# A nanobody against a LytTr family regulator

The target is a LytTr family transcriptional regulator from Lactobacillales.

Target sequence: MEILPVKTAVRTELLRVSDLILVDVDGTSLILETTNGRLNTTDRLYKFREHLANPDFVQVSKHALININHLKSLENSFSGNMLAMLTNDVTTNVSRRYLSDLEKALGL

Starting nanobody, numbered sequentially along the chain: QVQLQESGGGLVQAGGSLRLSCAASGNSITDYDMGWYRQAPGKEREFVAGIVVRFIDYADSVKGRFTISRDNAKNTVYLQMNSLKPEDTAVYYCAAKELGTGREYWGQGTQVTVSS

The two are predicted to dock like this:
């Protein structure tokens, strides 16, 4: 079972990769939505993605990676962009530029 | 079950500004994809701006002139409309789409009239 060490402001958390739902950029930090709550770490998305190096994580916007094992459904937003509905009521935008990548990862 | 009430519409000269408000009751707006639509007489309703979670999007015709925002404490969504043009004249509707179910709720609309 893969473990990812995550440096937060107060300690290093040992996160099971299967518990990671969403990686989202917020300014200079990353918000990690997990099955056990939220973690924050200072890192760049592209470096985090390289370190993670896991094909189950798909970039869905300029600012977000999702774990497709946590993807429950896709639905339309008012703007016509897709929304990814994830476990734990986590939601993120799938921008049009990244939709084809997500579809390929899902075998669609 | 969310109920939406728009306010802030009116008559304004071209180049002017208005701020629309959409006060929501019944449920928290954080559970919804919130948006503004508009409909001019004889035209189809069109998307103006949307906000869901932390994502914001605009119709191309209003980018750079309109700003959507929300105040979760007041359960209210705003549309700041700057550099108004006569073609912005329409009834503006606030809408909410419930995350997960897709159920839509609509306000009664507020008239915006931009004179030349």
């Amino acid at each position: 079972m893969e473990i990812l060490p995550v440096k937060t402001a107060v300690r290093t958390e040992l996160l099971r990769v299967s518990d990671l739902i969403l990686v989202d950029v917020d300014g200079t930090s990353l918000i990690l939505e997990t099955t056990n709550g939220r973690l924050n770490t200072t890192d760049r998305l592209y470096k985090f993605r390289e370190h993670l190096a896991n094909p189950d994580f798909v970039q869905v916007s300029k600012h977000a990676l999702i774990n497709i094992n946590h993807l429950k459904s896709l639905e339309n937003s008012f703007s016509g962009n897709m929304l990814a509905m994830l476990t734990n009521d986590v939601t993120t935008n799938v921008s049009r530029r990244y939709l084809s990548d997500l579809e390929k990862a899902l075998g669609l | 079950q969310v109920q939406l009430q728009e306010s802030g519409g009116g008559l304004v000269q071209a180049g002017g500004s208005l701020r629309l408000s959409c006060a929501a009751s019944g449920n928290s707006i954080t559970d919804y994809d919130m948006g503004w639509y508009r409909q001019a007489p004889g035209k189809e309703r069109e998307f103006v701006a949307g906000i869901v979670v932390r994502f914001i999007d605009y119709a191309d015709s209003v980018k750079g002139r309109f700003t959507i925002s929300r105040d979760n404490a007041k359960n209210t969504v705003y549309l700041q409309m700057n550099s108004l043009k006569p073609e912005d004249t329409a009834v503006y509707y606030c809408a909410a789409k419930e995350l997960g179910t897709g159920r839509e709720y609509w306000g009664q609309g507020t008239q915006v009239t931009v004179s030349s």

All structures and binding effects here are model predictions, and none has been measured in an experiment.

## CDR3 and the target's strands

The first variant, G100→K, is predicted to destabilize the complex. In the starting design, our first template, this CDR3 glycine makes a backbone hydrogen bond to the target's E75. Lysine might seem a natural partner for glutamate, but the variant has no reliable binding pose. The loop may depend on glycine's small size or backbone freedom.

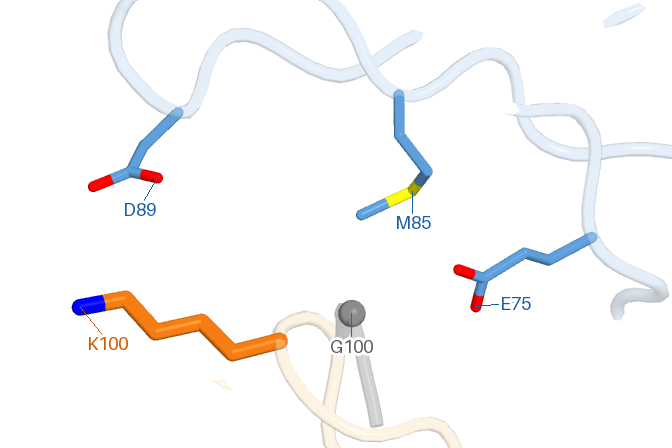
G100→K near the target's E75, M85 and D89, with the old side chain in gray, the new one in orange and target residues in blue. The close-ups each come from a single predicted structure, whose polar contacts are dashed; the text follows the consensus of the predictions, so the two can differ.

Changing CDR1 and CDR2 together with D33→I/D57→Y is predicted to stabilize the complex. D33 touched the target's S77 and F78 and hydrogen-bonded to the F78 backbone; isoleucine keeps only the side-on contact with F78. D57 hydrogen-bonded to the target's S79 and N81, whereas tyrosine lies against F78, N81 and N93 and hydrogen-bonds to N93.

The pose shifts: the binder's Y37 lets go of F78, its R54 bonds to the target's T91 backbone, and its F55 reaches the target's L83. Surrounding an aromatic ring with nonpolar surface in place of charge plausibly helps, though neither change can take the credit alone. Both enter the template.

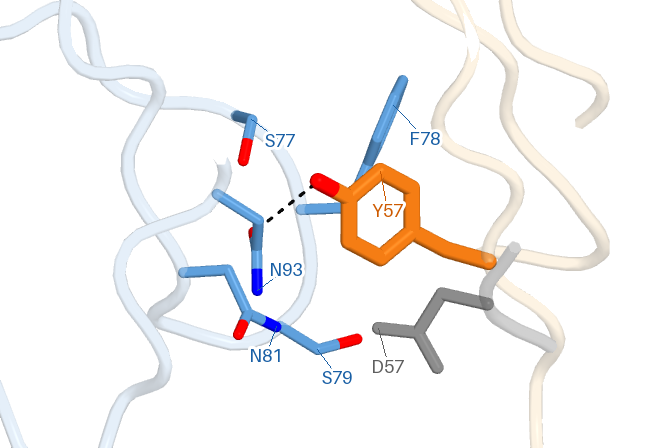
D57→Y with the target's S77, F78, S79, N81 and N93.

With F55→Y, the model predicts a less stable complex. The CDR2 phenylalanine rests on the target's L83, T91, T92 and N93, and the tyrosine variant cannot be placed with confidence. The added hydroxyl may be awkward to accommodate on this patch.

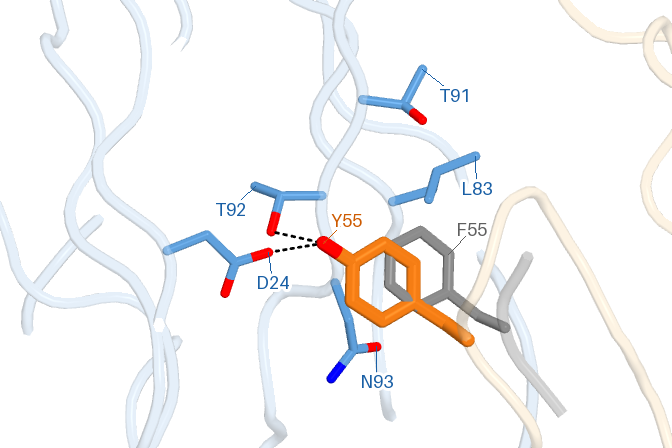
F55→Y with the target's D24, L83, T91, T92 and N93.

G100→N is also predicted to destabilize the complex. The template's backbone bond to the target's E75 gives way to an uncertain pose. Asparagine is neutral and shorter than lysine, so charge alone is unlikely to explain the preference for glycine.

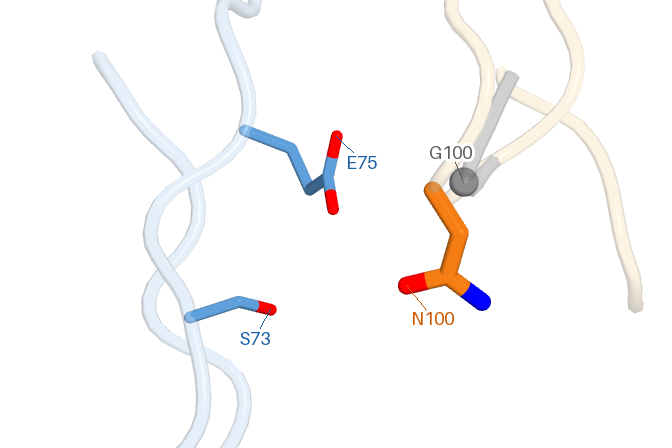
G100→N near the target's S73 and E75.

## Around the target's F78 and N76

For G35→R/G50→N, the predicted destabilization is large. These glycines, in CDR1 and CDR2, only graze the target's F78, and replacing them leaves no dependable pose. They may provide room for the ring, although this pair cannot show which change does the damage.

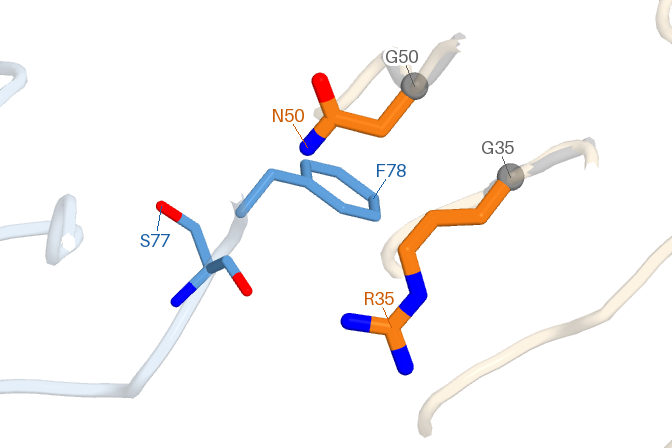
G35→R/G50→N laid onto the template's pose, with the target's S77 and F78.

K97→R, in CDR3, is predicted to stabilize the complex. Lysine hydrogen-bonds to the backbone of the target's N76; arginine keeps that bond and also reaches the backbone of S77. Its broad guanidinium group probably suits the carbonyls along this strand. R97 joins the template.

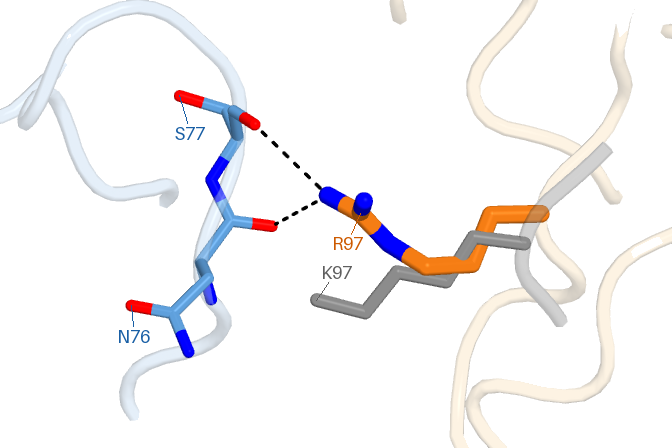
K97→R with the target's N76 and S77.

Next comes Y57→N/R97→L, which is predicted to destabilize the complex severely. It removes both the ring lying against the target's F78, N81 and N93 and the arginine bonded to its N76 and S77. Asparagine covers less surface and leucine's side chain cannot hydrogen-bond, so either could account for the lack of a credible pose.

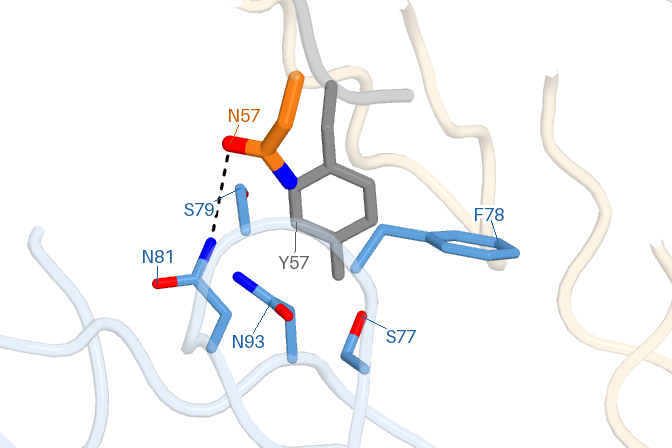
Y57→N with the target's S77, F78, S79, N81 and N93.

## CDR1 and CDR2 across the strands

On the template that now carries R97, F55→Y is again predicted to destabilize the complex. This time there is a pose to inspect. Tyrosine still meets the target's L83, T92 and N93 but loses T91, and the binder's R54 loses its bond to the T91 backbone. The hydroxyl seems to disturb the local fit.

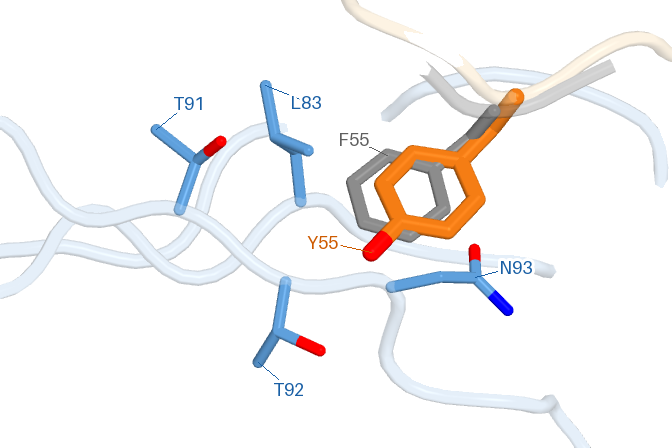
F55→Y with the target's L83, T91, T92 and N93.

I33→M is predicted to stabilize the complex substantially. Isoleucine touches only the target's F78, while methionine covers S77 as well. The binder's V52 also settles against F78 and its Y57 gains a hydrogen bond to S77, although R97 gives up its own bond there. A flexible, unbranched side chain probably lets the neighbors close more snugly around the ring. M33 is carried forward.

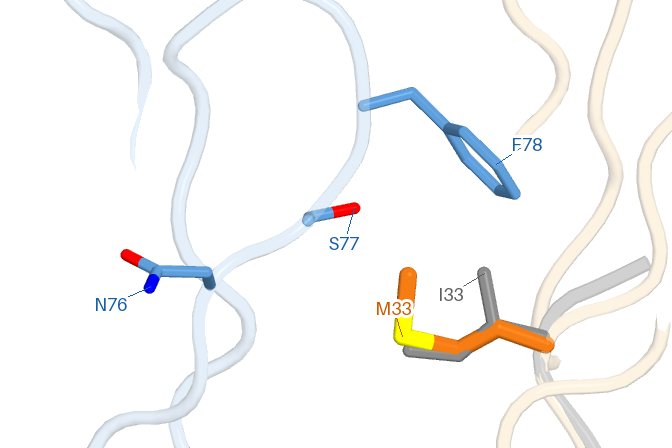
I33→M with the target's N76, S77 and F78.

With M33 in place, F55→Y still lowers the predicted stability of the complex. Tyrosine keeps phenylalanine's contacts with the target's L83, T92 and N93 and even adds a hydrogen bond to T92, so the contacts do not explain the loss. Perhaps that bond fails to repay the cost of taking the hydroxyl out of water.

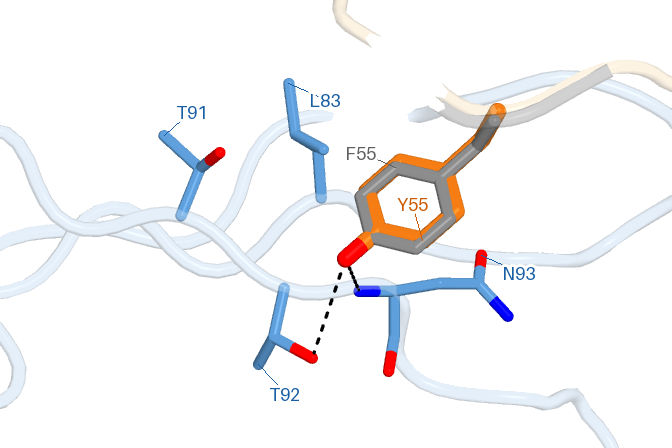
F55→Y on the M33 template, with the target's L83, T91, T92 and N93.

Restoring the starting residue with Y57→D is predicted to destabilize the complex greatly. Aspartate recovers its hydrogen bonds to the target's S79 and N81, but loses tyrosine's bonds to S77 and N93 and its contact with F78. The pose shifts, bringing the binder's Y37 back to F78 while pulling its V52 away and breaking the salt bridge from its R54 to the target's D24. This single change suggests that tyrosine holds the whole CDR2 loop in position.

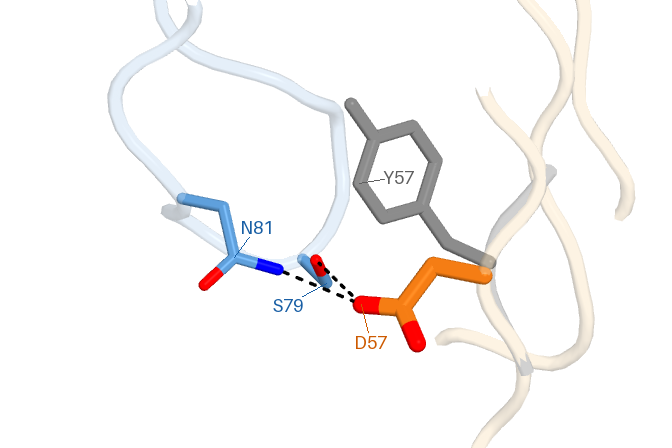
Y57→D near the target's S79 and N81, with the template laid onto the new pose.

## The CDR3 tip

T101→S leaves the predicted stability of the complex essentially unchanged. Neither side chain makes lasting contact with the target, so losing a methyl group probably matters little. The template keeps threonine.

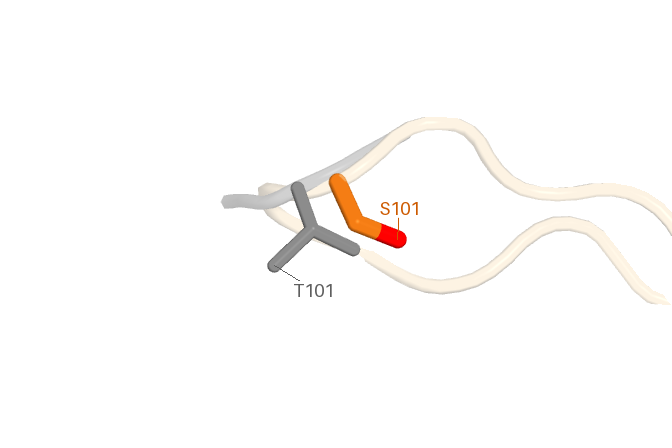
T101→S, with no target residue close enough to be drawn.

## Side chains facing the target's F78 and L83

A large predicted destabilization follows G35→K. Glycine just brushes the target's F78, and with lysine the model finds no convincing pose. Here position 35 is changed alone, which supports the idea that a long, charged side chain intrudes on the ring's space.

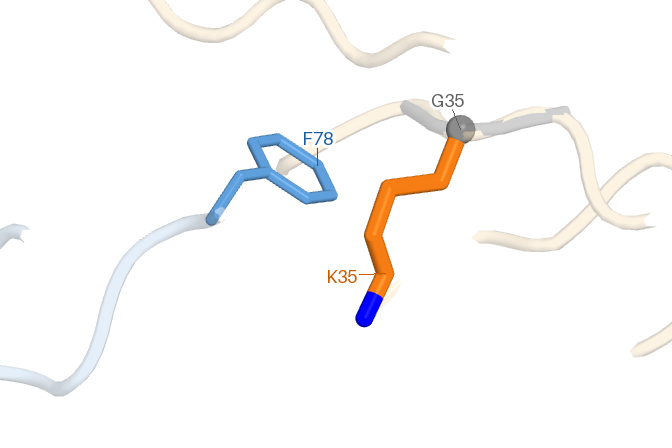
G35→K laid onto the template's pose, with the target's F78.

F55→V is predicted to destabilize the complex sharply. Of the target's L83, T92 and N93, all covered by phenylalanine, valine reaches only N93. The binder's M33 and V52 pick up L83, but hydrogen bonds from its R54 to T91 and its Y57 to S77 disappear. Being nonpolar is apparently not enough, and the breadth of the ring seems to matter too.

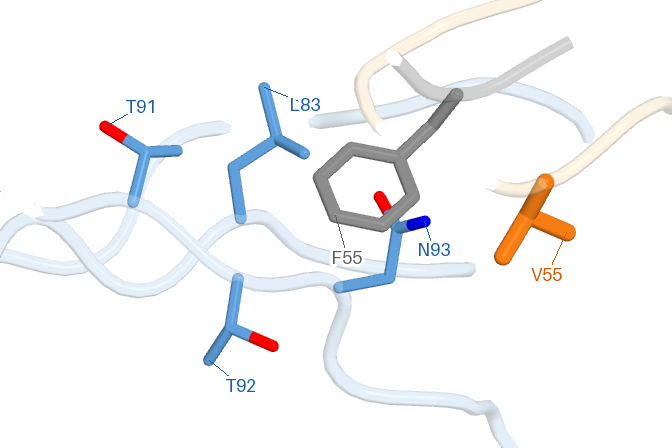
F55→V with the target's L83, T91, T92 and N93.

The model expects V52→I, in CDR2, to destabilize the complex. Isoleucine keeps valine's contact with the target's F78 and adds L83, while the binder's M33 gains N76. Those gains do not account for the result, though the extra carbon may strain an already close fit.

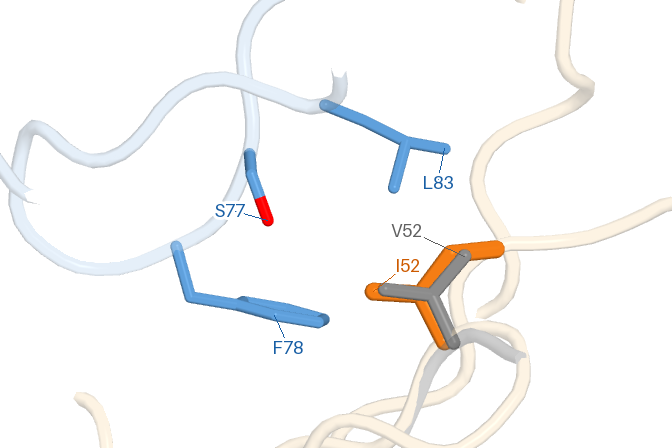
V52→I with the target's S77, F78 and L83.

Combining G35→A/F55→Y is predicted to destabilize the complex heavily. Y55 again hydrogen-bonds to the target's T92. Alanine presses on the target's F78, which glycine hardly reached, and the binder's V52 loses contact with that ring. Since F55→Y alone costs less on this same template, even a methyl group at position 35 appears to crowd the site.

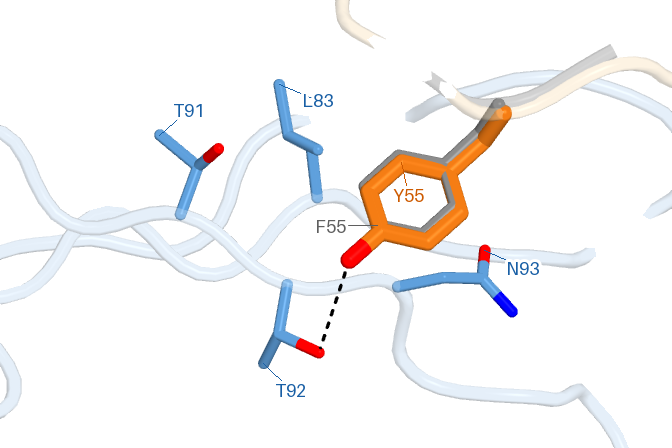
F55→Y in the paired variant, with the target's L83, T91, T92 and N93.

G50→S/I51→Y is predicted to leave the complex far less stable. Both original CDR2 residues lie at the fringe of the target's F78, and the variant yields no trustworthy pose. Serine could crowd the ring or tyrosine could distort the base of the loop; the two effects cannot be separated.

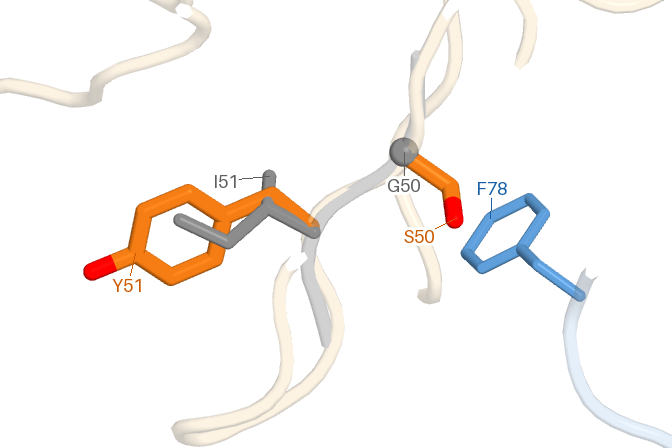
G50→S/I51→Y laid onto the template's pose, with the target's F78.

## The whole interface

The best design carries D33→M/D57→Y/K97→R. Its interface is modelled with confidence, and its complex is predicted to be far more stable than the starting one.

Final sequence: QVQLQESGGGLVQAGGSLRLSCAASGNSITDYMMGWYRQAPGKEREFVAGIVVRFIYYADSVKGRFTISRDNAKNTVYLQMNSLKPEDTAVYYCAARELGTGREYWGQGTQVTVSS

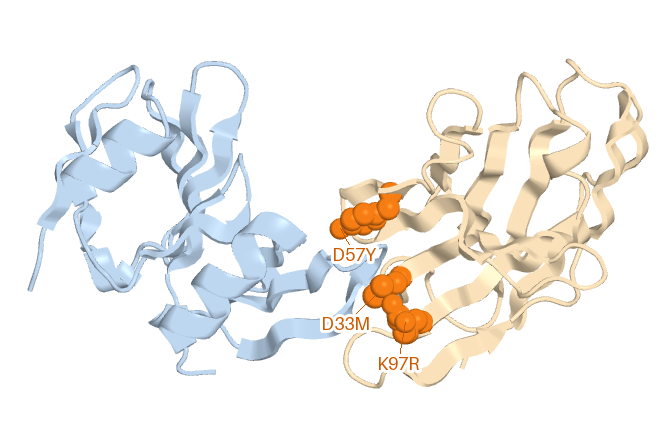
The final complex, with the target in pale blue, the binder in pale orange and side chains that differ from the start as orange spheres.

The predictions favor a binder that encloses the target's F78 with nonpolar surface, here from M33, F47, V52 and Y57. Position 33 does best with flexible methionine, and position 52 prefers valine to isoleucine. Position 57 favors tyrosine, whose ring lies against the target while its hydroxyl can bond to the target's S77 and N93. Next door, the target's L83, T92 and N93 are best covered by phenylalanine at binder position 55.

Polar contacts flank this center. The binder's R54, never varied, pairs with the target's D24 and the T91 backbone. Arginine at binder position 97 is favored for the target's N76 backbone, and glycine at 100 for the backbone bond to the target's E75.

The predictions argue against aspartate at binder position 57, tyrosine or valine at 55, and added side chains at 35 or 100. Glycine is also the safer choice at 50, though it was only changed in pairs. Above all, they favor leaving room for the target's F78, since additional contacts near it do not always bring greater predicted stability.